Q: Covering a charged group strips away its water, while covering a nonpolar one usually pays. How does a nanobody handle a site that mixes both, on the phosphoribosylformylglycinamidine synthase subunit PurS from Actinomycetes?

The target sequence is: MPVPVAAAGKLLDVRCPSPGASTTTEEQHVARVVVEVMPKAEILDPQGQAITGALSRLGFAGVTDVRQGKRFELEVDGSVGDEELEKIAESLLANTVIEDWAIRRIDGDA

The starting nanobody is: QVQLVETGGGLVQAGGSLRLSCAASGSTYIIYRMGWFRQAPGKEREFVATINRSRTEIYYADSVKGRFTISRDNGKNMVYLQMHSLKPEDTAIYYCAATVWSGPPTEEAFAYWGQGTQVTVSS

Predicted complex (target, then binder):
Amino acid sequence: MPVPVAAAGKLLDVRCPSPGASTTTEEQHVARVVVEVMPKAEILDPQGQAITGALSRLGFAGVTDVRQGKRFELEVDGSVGDEELEKIAESLLANTVIEDWAIRRIDGDA
Amino acid sequence: QVQLVETGGGLVQAGGSLRLSCAASGSTYIIYRMGWFRQAPGKEREFVATINRSRTEIYYADSVKGRFTISRDNGKNMVYLQMHSLKPEDTAIYYCAATVWSGPPTEEAFAYWGQGTQVTVSS
């Protein structure tokens, strides 16, 4: 029987993302936030270019570009607003000279 | 998957006011910037205004500064363009646009577009 990793997790049984959850509930104490960080379109991504070349040689001709990035998963309480998340992404998670970031709040889905 | 629908366009006399609305639906919590662009007949589409999700970065084209105000209600997934002191030169189809990424608010950065709403300003 596989051992679930969730044993280390805590109580909220809600792991959103849930694109089908359009109605806001009143549970607000812990939220899950995803921050994705990608190189800016104009910035060279050598590992992505190398992967694209390798895929062509291996016969996956339909793949014309690959770009690599980072994903951060944050658990935050309701006091953390959009401005604070933007500052975290901008100052700590991305090098904004060469990268862009995108933020998704899972439990904020209404 | 984000869909954008503009409303509020119409005919108005010069000097008048209109308020455009853009309703976002789908995976709206991924949207970082929303904005407005416009295209007059025979001209290229041009930037009008943008606003980020926290409402701390707001930009306007020089031609509309002081007359137009962009605002955003994240709870309703709406962005608005309040237009005052309208001129015949503001006549155009107005498009709502959105992006998930933090980068510069250029037209190329916007992946999601509405179908547009006509604004006509008569003398």
């Amino acid at each position: 029987m596989p051992v679930p990793v969730a044993a280390a997790g805590k109580l909220l049984d809600v792991r959103c993302p849930s694109p089908g959850a359009s109605t806001t509930t009143e549970e607000q104490h812990v939220a899950r936030v995803v921050v994705e960080v990608m190189p800016k379109a104009e910035i060279l991504d050598p590992q992505g270019q190398a992967i694209t070349g390798a895929l062509s040689r291996l016969g996956f001709a339909g793949v014309t570009d690959v770009r690599q990035g980072k994903r951060f998963e944050l658990e935050v309480d309701g006091s953390v607003g959009d401005e604070e998340l933007e500052k975290i992404a901008e100052s700590l998670l991305a090098n904004t000279v060469i990268e862009d970031w995108a933020i998704r709040r899972i439990d904020g889905d209404a | 998957q984000v869909q954008l629908v503009e409303t509020g366009g119409g005919l108005v006399q010069a000097g008048g006011s209109l308020r455009l609305s853009c309703a976002a639906s789908g995976s709206t919590y991924i949207i970082y910037r929303m904005g407005w662009f416009r295209q007059a007949p025979g001209k290229e589409r041009e930037f009008v205004a943008t606003i980020n999700r926290s409402r701390t970065e707001i930009y306007y084209a020089d031609s509309v500064k002081g007359r137009f105000t962009i605002s955003r209600d994240n709870g309703k997934n709406m962005v608005y363009l309040q237009m005052h002191s309208l001129k015949p030169e503001d006549t155009a189809i107005y498009y709502c646009a959105a992006t998930v990424w933090s980068g510069p608010p250029t037209e190329e950065a916007f992946a999601y577009w509405g179908q547009g709403t006509q604004v006509t300003v008569s003398s």

A: It faces an acidic helix beside strands of mixed character. Every structure and binding verdict here comes from prediction, not measurement. Numbering runs sequentially along each chain, without an antibody scheme, and mutations are always in the binder.

Q: The first round is I30D/R53L, in CDR1 and CDR2. What happens?

A: The starting nanobody has no reliable placement, so the old contacts are unknown. The modelled interface improves greatly, and this becomes the parent sequence. Binder D30 packs against target I103, shares a backbone hydrogen bond with it and forms a salt bridge with target R105, although it lies near the like-charged target D82. Binder L53 rests on that aspartate. Either mutation could be what settles the pose.

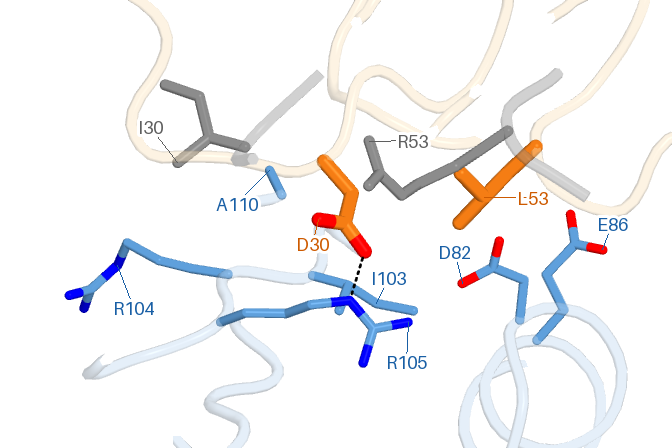
I30D/R53L is shown near target D82, I103 and R105, with old side chains gray, new ones orange and target residues blue. Each close-up shows one of several predicted models, with close polar atoms joined by dashes; the text follows the consensus of the predictions, so the two can differ.

Q: What about D30I/L53Y/R55G?

A: Binder D30 and L53 hold the contacts just described, while R55 in CDR2 has no lasting partner. The predicted effect is positive, and all three mutations carry forward. Binder I30 keeps the backbone bond and lies against target D82, L85, E86 and I103, while Y53 meets target D82, E83 and E86. Binder G55 stays unengaged, and S54 loses its hydrogen bonds to target E86. Removing a carboxylate beside the acidic helix may outweigh the lost salt bridge, though no mutation is isolated.

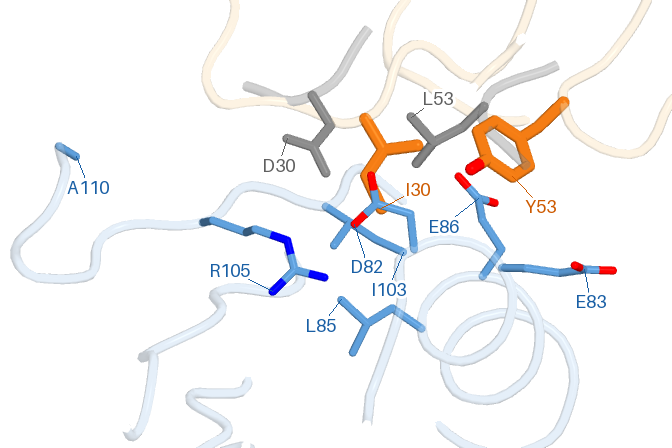
D30I and L53Y are shown with target D82, E83, L85, E86 and I103.

Q: How does Y29I/I30Y/G103A fare?

A: Binder Y29 hydrogen-bonds to target E36 and touches target A102, I103 and R104. Binder I30 sits between helix and strand, and G103 in CDR3 grazes target K40 and D100. The combination is predicted to destabilize the complex severely, so it is dropped. No dependable pose remains to explain why, though tyrosine may be too bulky at position 30.

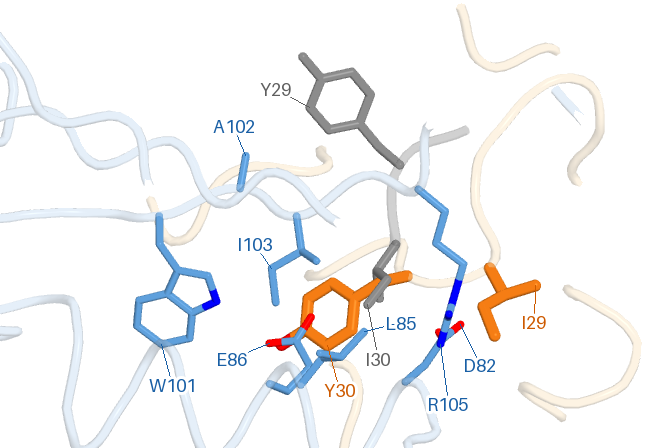
Y29I and I30Y are overlaid on the earlier design's pose, near target D82, L85, E86, A102 and I103.

Q: And T28N/Y53L?

A: Binder T28 in CDR1 shares a backbone hydrogen bond with target R105, and Y53 covers target D82, E83 and E86. The pair is predicted to stabilize the complex, giving a new parent sequence. Binder N28 keeps that bond, adds another to the backbone of target R105 and leans on target R104. Binder L53 touches target D82 and E86, and binder Y32 now reaches that glutamate too. The asparagine amide plausibly secures the strand pairing, but the leucine may contribute.

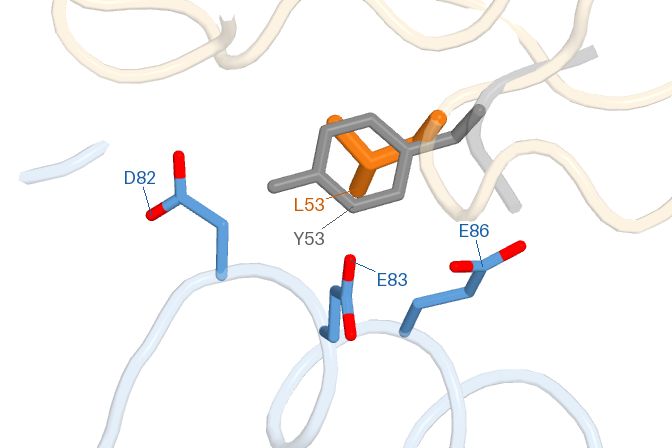
Y53L is shown against target D82, E83 and E86.

Q: What does N28T/W101R do?

A: Binder N28 holds target R104 and R105, while binder W101 in CDR3 spreads over target E36, M38, D100, A102 and the target's own W101. The modelled interface deteriorates, and the parent sequence stays. Binder T28 loses the extra hydrogen bond, and R101 touches only target M38. The pose shifts, parting binder S54 from target E83 and costing binder S102 a hydrogen bond to target W101. Arginine probably cannot replace the broad indole surface.

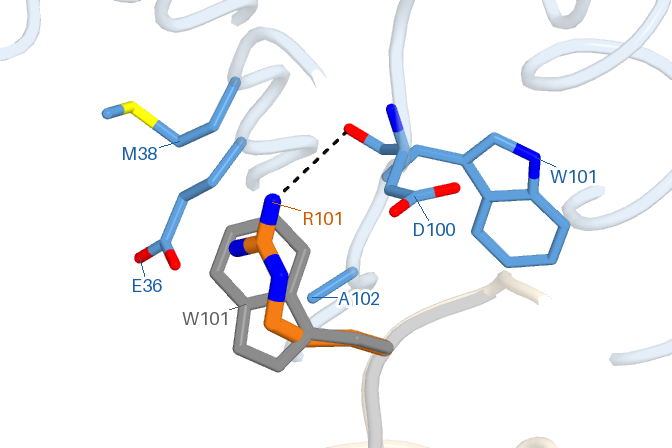
W101R is shown with target E36, M38, D100, W101 and A102.

Q: What comes of I30L/S102G/P104R?

A: Binder I30 now contacts target D82 and I103. In CDR3, S102 packs and hydrogen-bonds with target W101, and P104 brushes target K40. The predicted effect is negative, so nothing is kept. Binder L30 adds contacts with target L85 and R105, G102 retains only its backbone pairing, and binder R104 hardly reaches target K40 and D100. Losing the serine hydroxyl may cost more than the leucine adds.

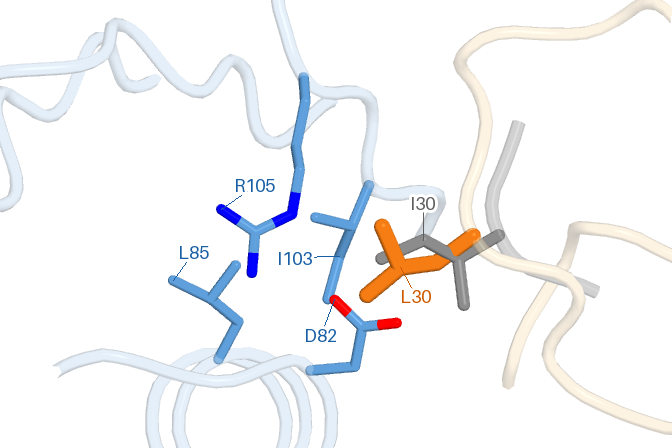
I30L is shown among target D82, L85, I103 and R105.

Q: How about Y29E/S54D?

A: Binder Y29 hydrogen-bonds to target E36 and R104, packing against both and target A102. Binder S54 touches target E83. The modelled interface deteriorates sharply, and the pair is discarded. Binder E29 keeps only a contact with target R104, while D54 still touches target E83 but sits near target E86. Loss of the ring and repulsion between carboxylates probably both matter.

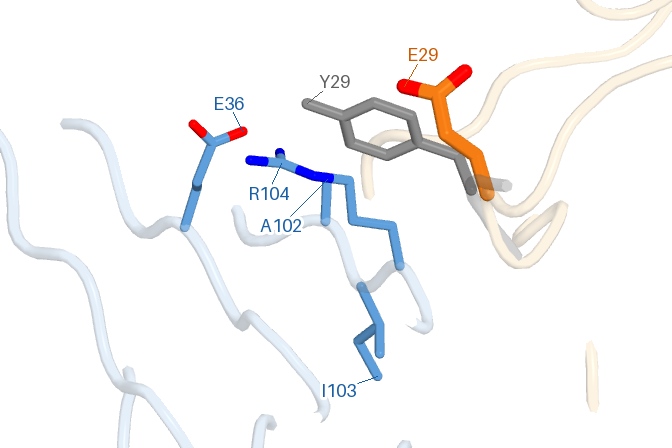
Y29E is shown beside target E36, A102, I103 and R104.

Q: What follows from N28K/W101Y?

A: Binder N28 bonds to the target R105 backbone, and the binder's tryptophan covers the patch around target M38. These mutations are predicted to destabilize the complex and are not retained. Binder K28 only skims target R104 and R105, and Y101 contacts just target A102. Binder Y29 gains target I103 and S102 bonds to target D100, while S54 leaves target E83. Both replacements seem to fit less closely, even though tyrosine is aromatic.

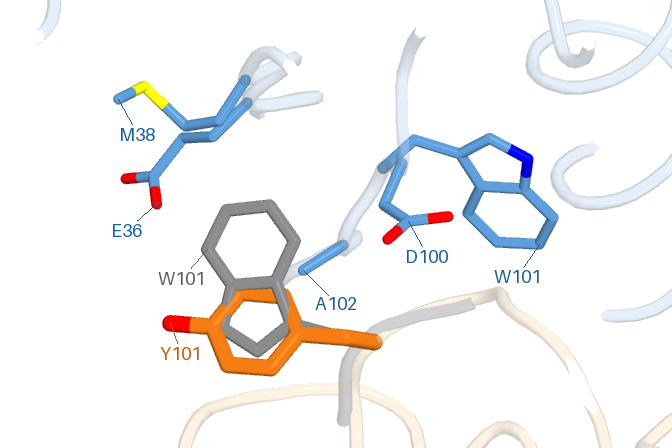
W101Y is shown with target E36, M38, D100, W101 and A102.

Q: And the round with L53Y/V100I/W101R?

A: Binder L53 rests on target D82 and E86. Binder V100, beside the broadly packed tryptophan, lightly touches target W101, A102 and I103. The predicted effect is negative, leaving the parent sequence in place. Binder Y53 adds target E83, I100 meets target A102, and R101 touches only target D100. Binder Y29 and I30 gain packing, while Y32, S54 and S102 lose contacts. The gains apparently cannot offset the missing indole.

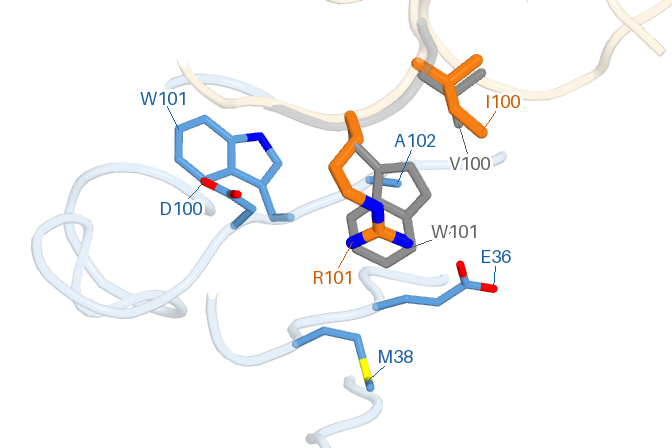
V100I and W101R are shown near target M38, D100, W101 and A102.

Q: What happens with V100T/W101R?

A: Again the valine is peripheral, and the tryptophan spans target E36, M38 and D100 through A102. The modelled interface deteriorates, so neither mutation stays. Binder T100 remains peripheral, and R101 forms a salt bridge with target D100. New hydrogen bonds join binder N74 to target E83 and binder S102 to target D100. An ion pair competing with water is probably a poor exchange for broad packing.

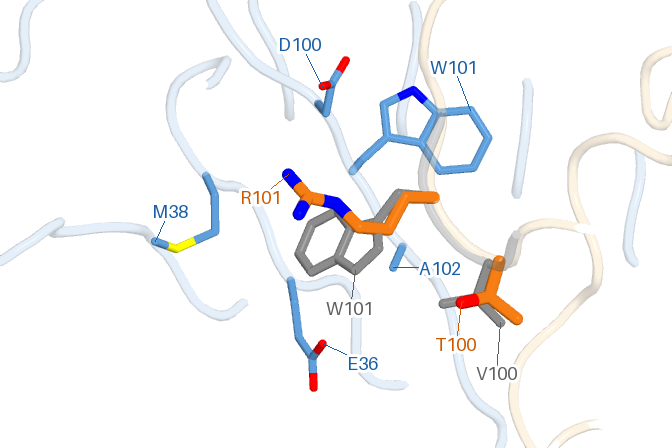
V100T/W101R is shown with target E36, M38, D100 and W101.

Q: Where does N28T/Y29F lead?

A: Binder N28 hydrogen-bonds to target R105, and Y29 to target E36 and R104. The pair is predicted to destabilize the complex and is set aside. Binder T28 keeps only the backbone pairing, while F29 lies on target A102 and R104 without hydrogen bonds. This suggests that the amide, the phenolic hydroxyl or both are useful.

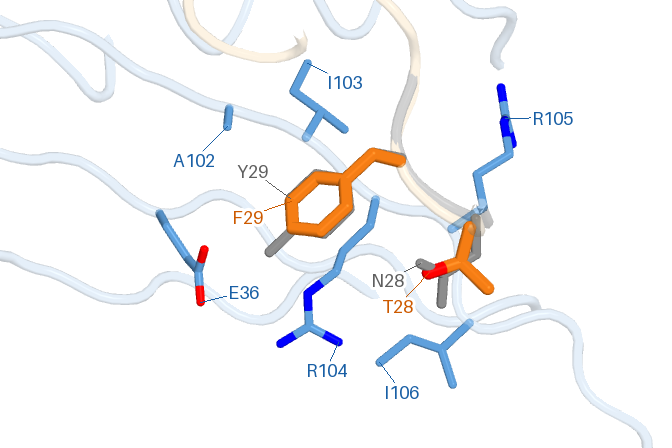
N28T/Y29F is shown alongside target E36, A102, R104 and R105.

Q: What about I30L/W101S?

A: Binder I30 touches target D82 and I103, and the tryptophan lies across the target M38 patch. Here the predicted effect is negative, and the parent sequence stands. Binder L30 keeps those contacts and adds target R105, but S101 scarcely reaches target W101 and A102. Binder S102 trades a hydrogen bond with target W101 for one with target D100. The uncovered patch is the likelier cause.

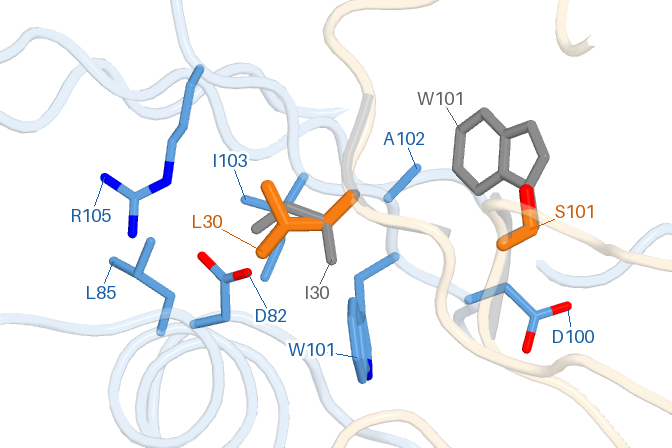
I30L/W101S is shown with target D82, W101, A102, I103 and R105.

Q: How does N28T/V100T/W101R turn out?

A: Binder N28 grips target R104 and R105, V100 grazes the same strand, and the tryptophan covers the target M38 patch. The modelled interface deteriorates greatly, and all three are dropped. Binder T28 lacks the extra bond to target R105, T100 and R101 make only glancing contacts, and S102 makes the same trade as before. Weakening CDR1 and CDR3 together may loosen both ends of the interface, though the contacts do not fully explain the size of the loss.

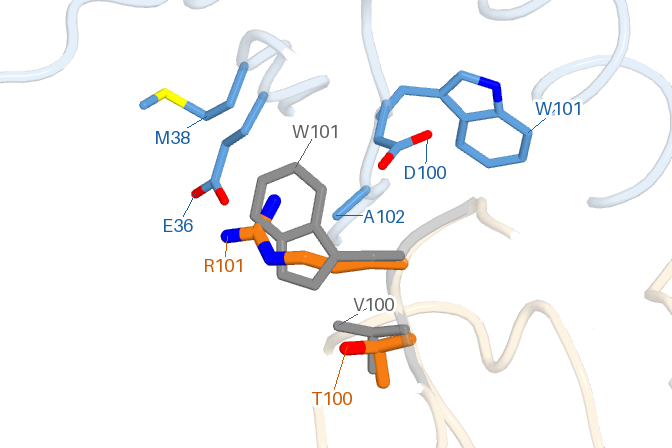
V100T and W101R are shown beside target M38, D100, W101 and A102.

Q: And Y29F/Y32W?

A: Binder Y29 bonds to target E36 and R104, while Y32, also in CDR1, sits against target E86 and W101. The predicted effect is negative, so the parent sequence is unchanged. Binder F29 loses its hydrogen bonds and its packing on target E36. Binder W32 keeps the old contacts and adds a bond to target E86, and S102 gains one to target D100. That points tentatively to the missing hydroxyl at position 29.

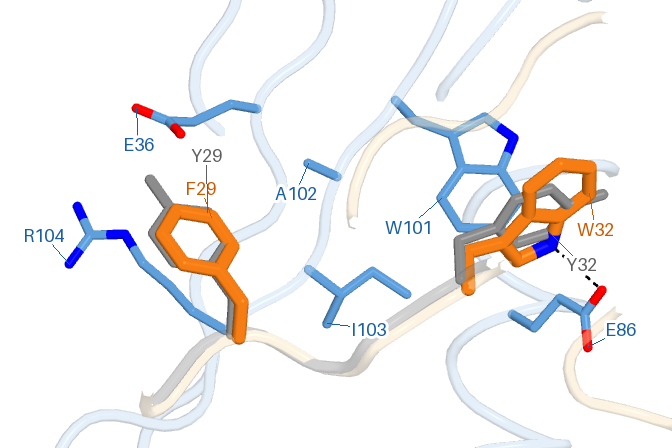
Y29F/Y32W is shown with target E36, E86, W101 and R104.

Q: What does Y29W/Y32E/S54G do?

A: The binder's tyrosines have those same partners, and S54 touches target E83. This set is predicted to destabilize the complex and is not kept. Binder W29 packs widely but lacks the hydrogen bonds, and E32 keeps its packing while placing negative charge beside target E86. The binder G54 backbone bonds to that glutamate, and L53 gains target E83. Lost polar bonds and repulsion plausibly outweigh these additions.

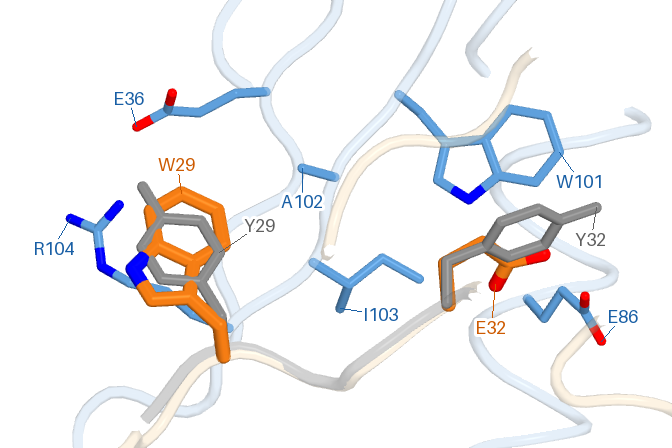
Y29W and Y32E are shown near target E36, E86, W101 and R104.

Q: What comes of Y29R/Y32Q/S54T?

A: Binder Y29 bridges target E36 and R104, Y32 meets target E86 and W101, and S54 meets target E83. The predicted effect is strongly negative, and the variant is discarded. Binder R29 lies against the like-charged target R104, Q32 bonds to target E86 but loses its packing, and T54 barely reaches the helix. Small gains elsewhere come with a lost bond between binder S102 and target W101. Repulsion and the removal of both rings are likely causes.

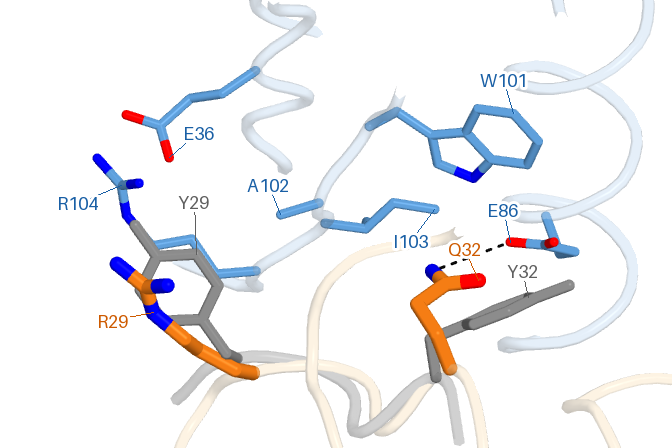
Y29R and Y32Q are shown with target E36, E86, W101 and R104.

Q: Which design is best overall?

A: The parent sequence from the fourth round, which differs from the start by T28N/R53L/R55G. Its interface is confidently predicted and greatly improved.

Its sequence is: QVQLVETGGGLVQAGGSLRLSCAASGSNYIIYRMGWFRQAPGKEREFVATINLSGTEIYYADSVKGRFTISRDNGKNMVYLQMHSLKPEDTAIYYCAATVWSGPPTEEAFAYWGQGTQVTVSS

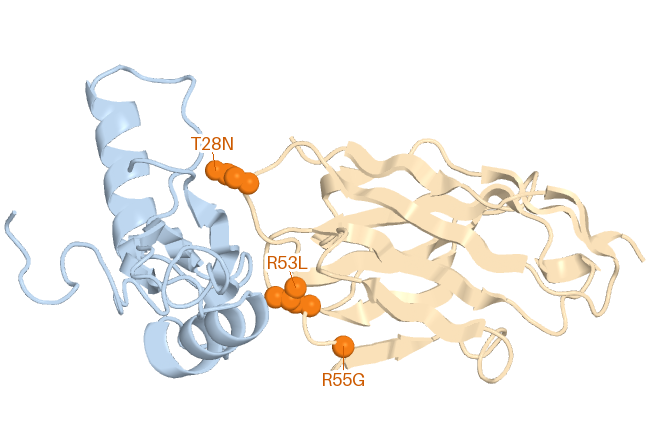
The whole final complex is shown with the target pale blue, the binder pale orange and side chains that differ from the start as orange spheres.

Q: So what does this target want from a binder?

A: The predictions favor backbone pairing along one strand, with binder N28, I30 and S102 bonding to target R105, I103 and W101 respectively. Side-chain preferences are inferences, since mutations always come in groups. In CDR1, they are an amide at 28 for the extra hydrogen bond, tyrosine at 29 to bridge target E36 and R104, isoleucine at 30 and an aromatic ring at 32. Against the acidic helix, binder position 53 accepts leucine or tyrosine, beside a small neutral serine at 54. In CDR3, tryptophan at 101 supplies broad packing and serine at 102 adds a hydroxyl.

The predictions disfavor variants with acids at binder 32 or 54 near target E86, either charge at binder 29, or arginine, tyrosine or serine in place of binder W101, even when the exchange offers a salt bridge.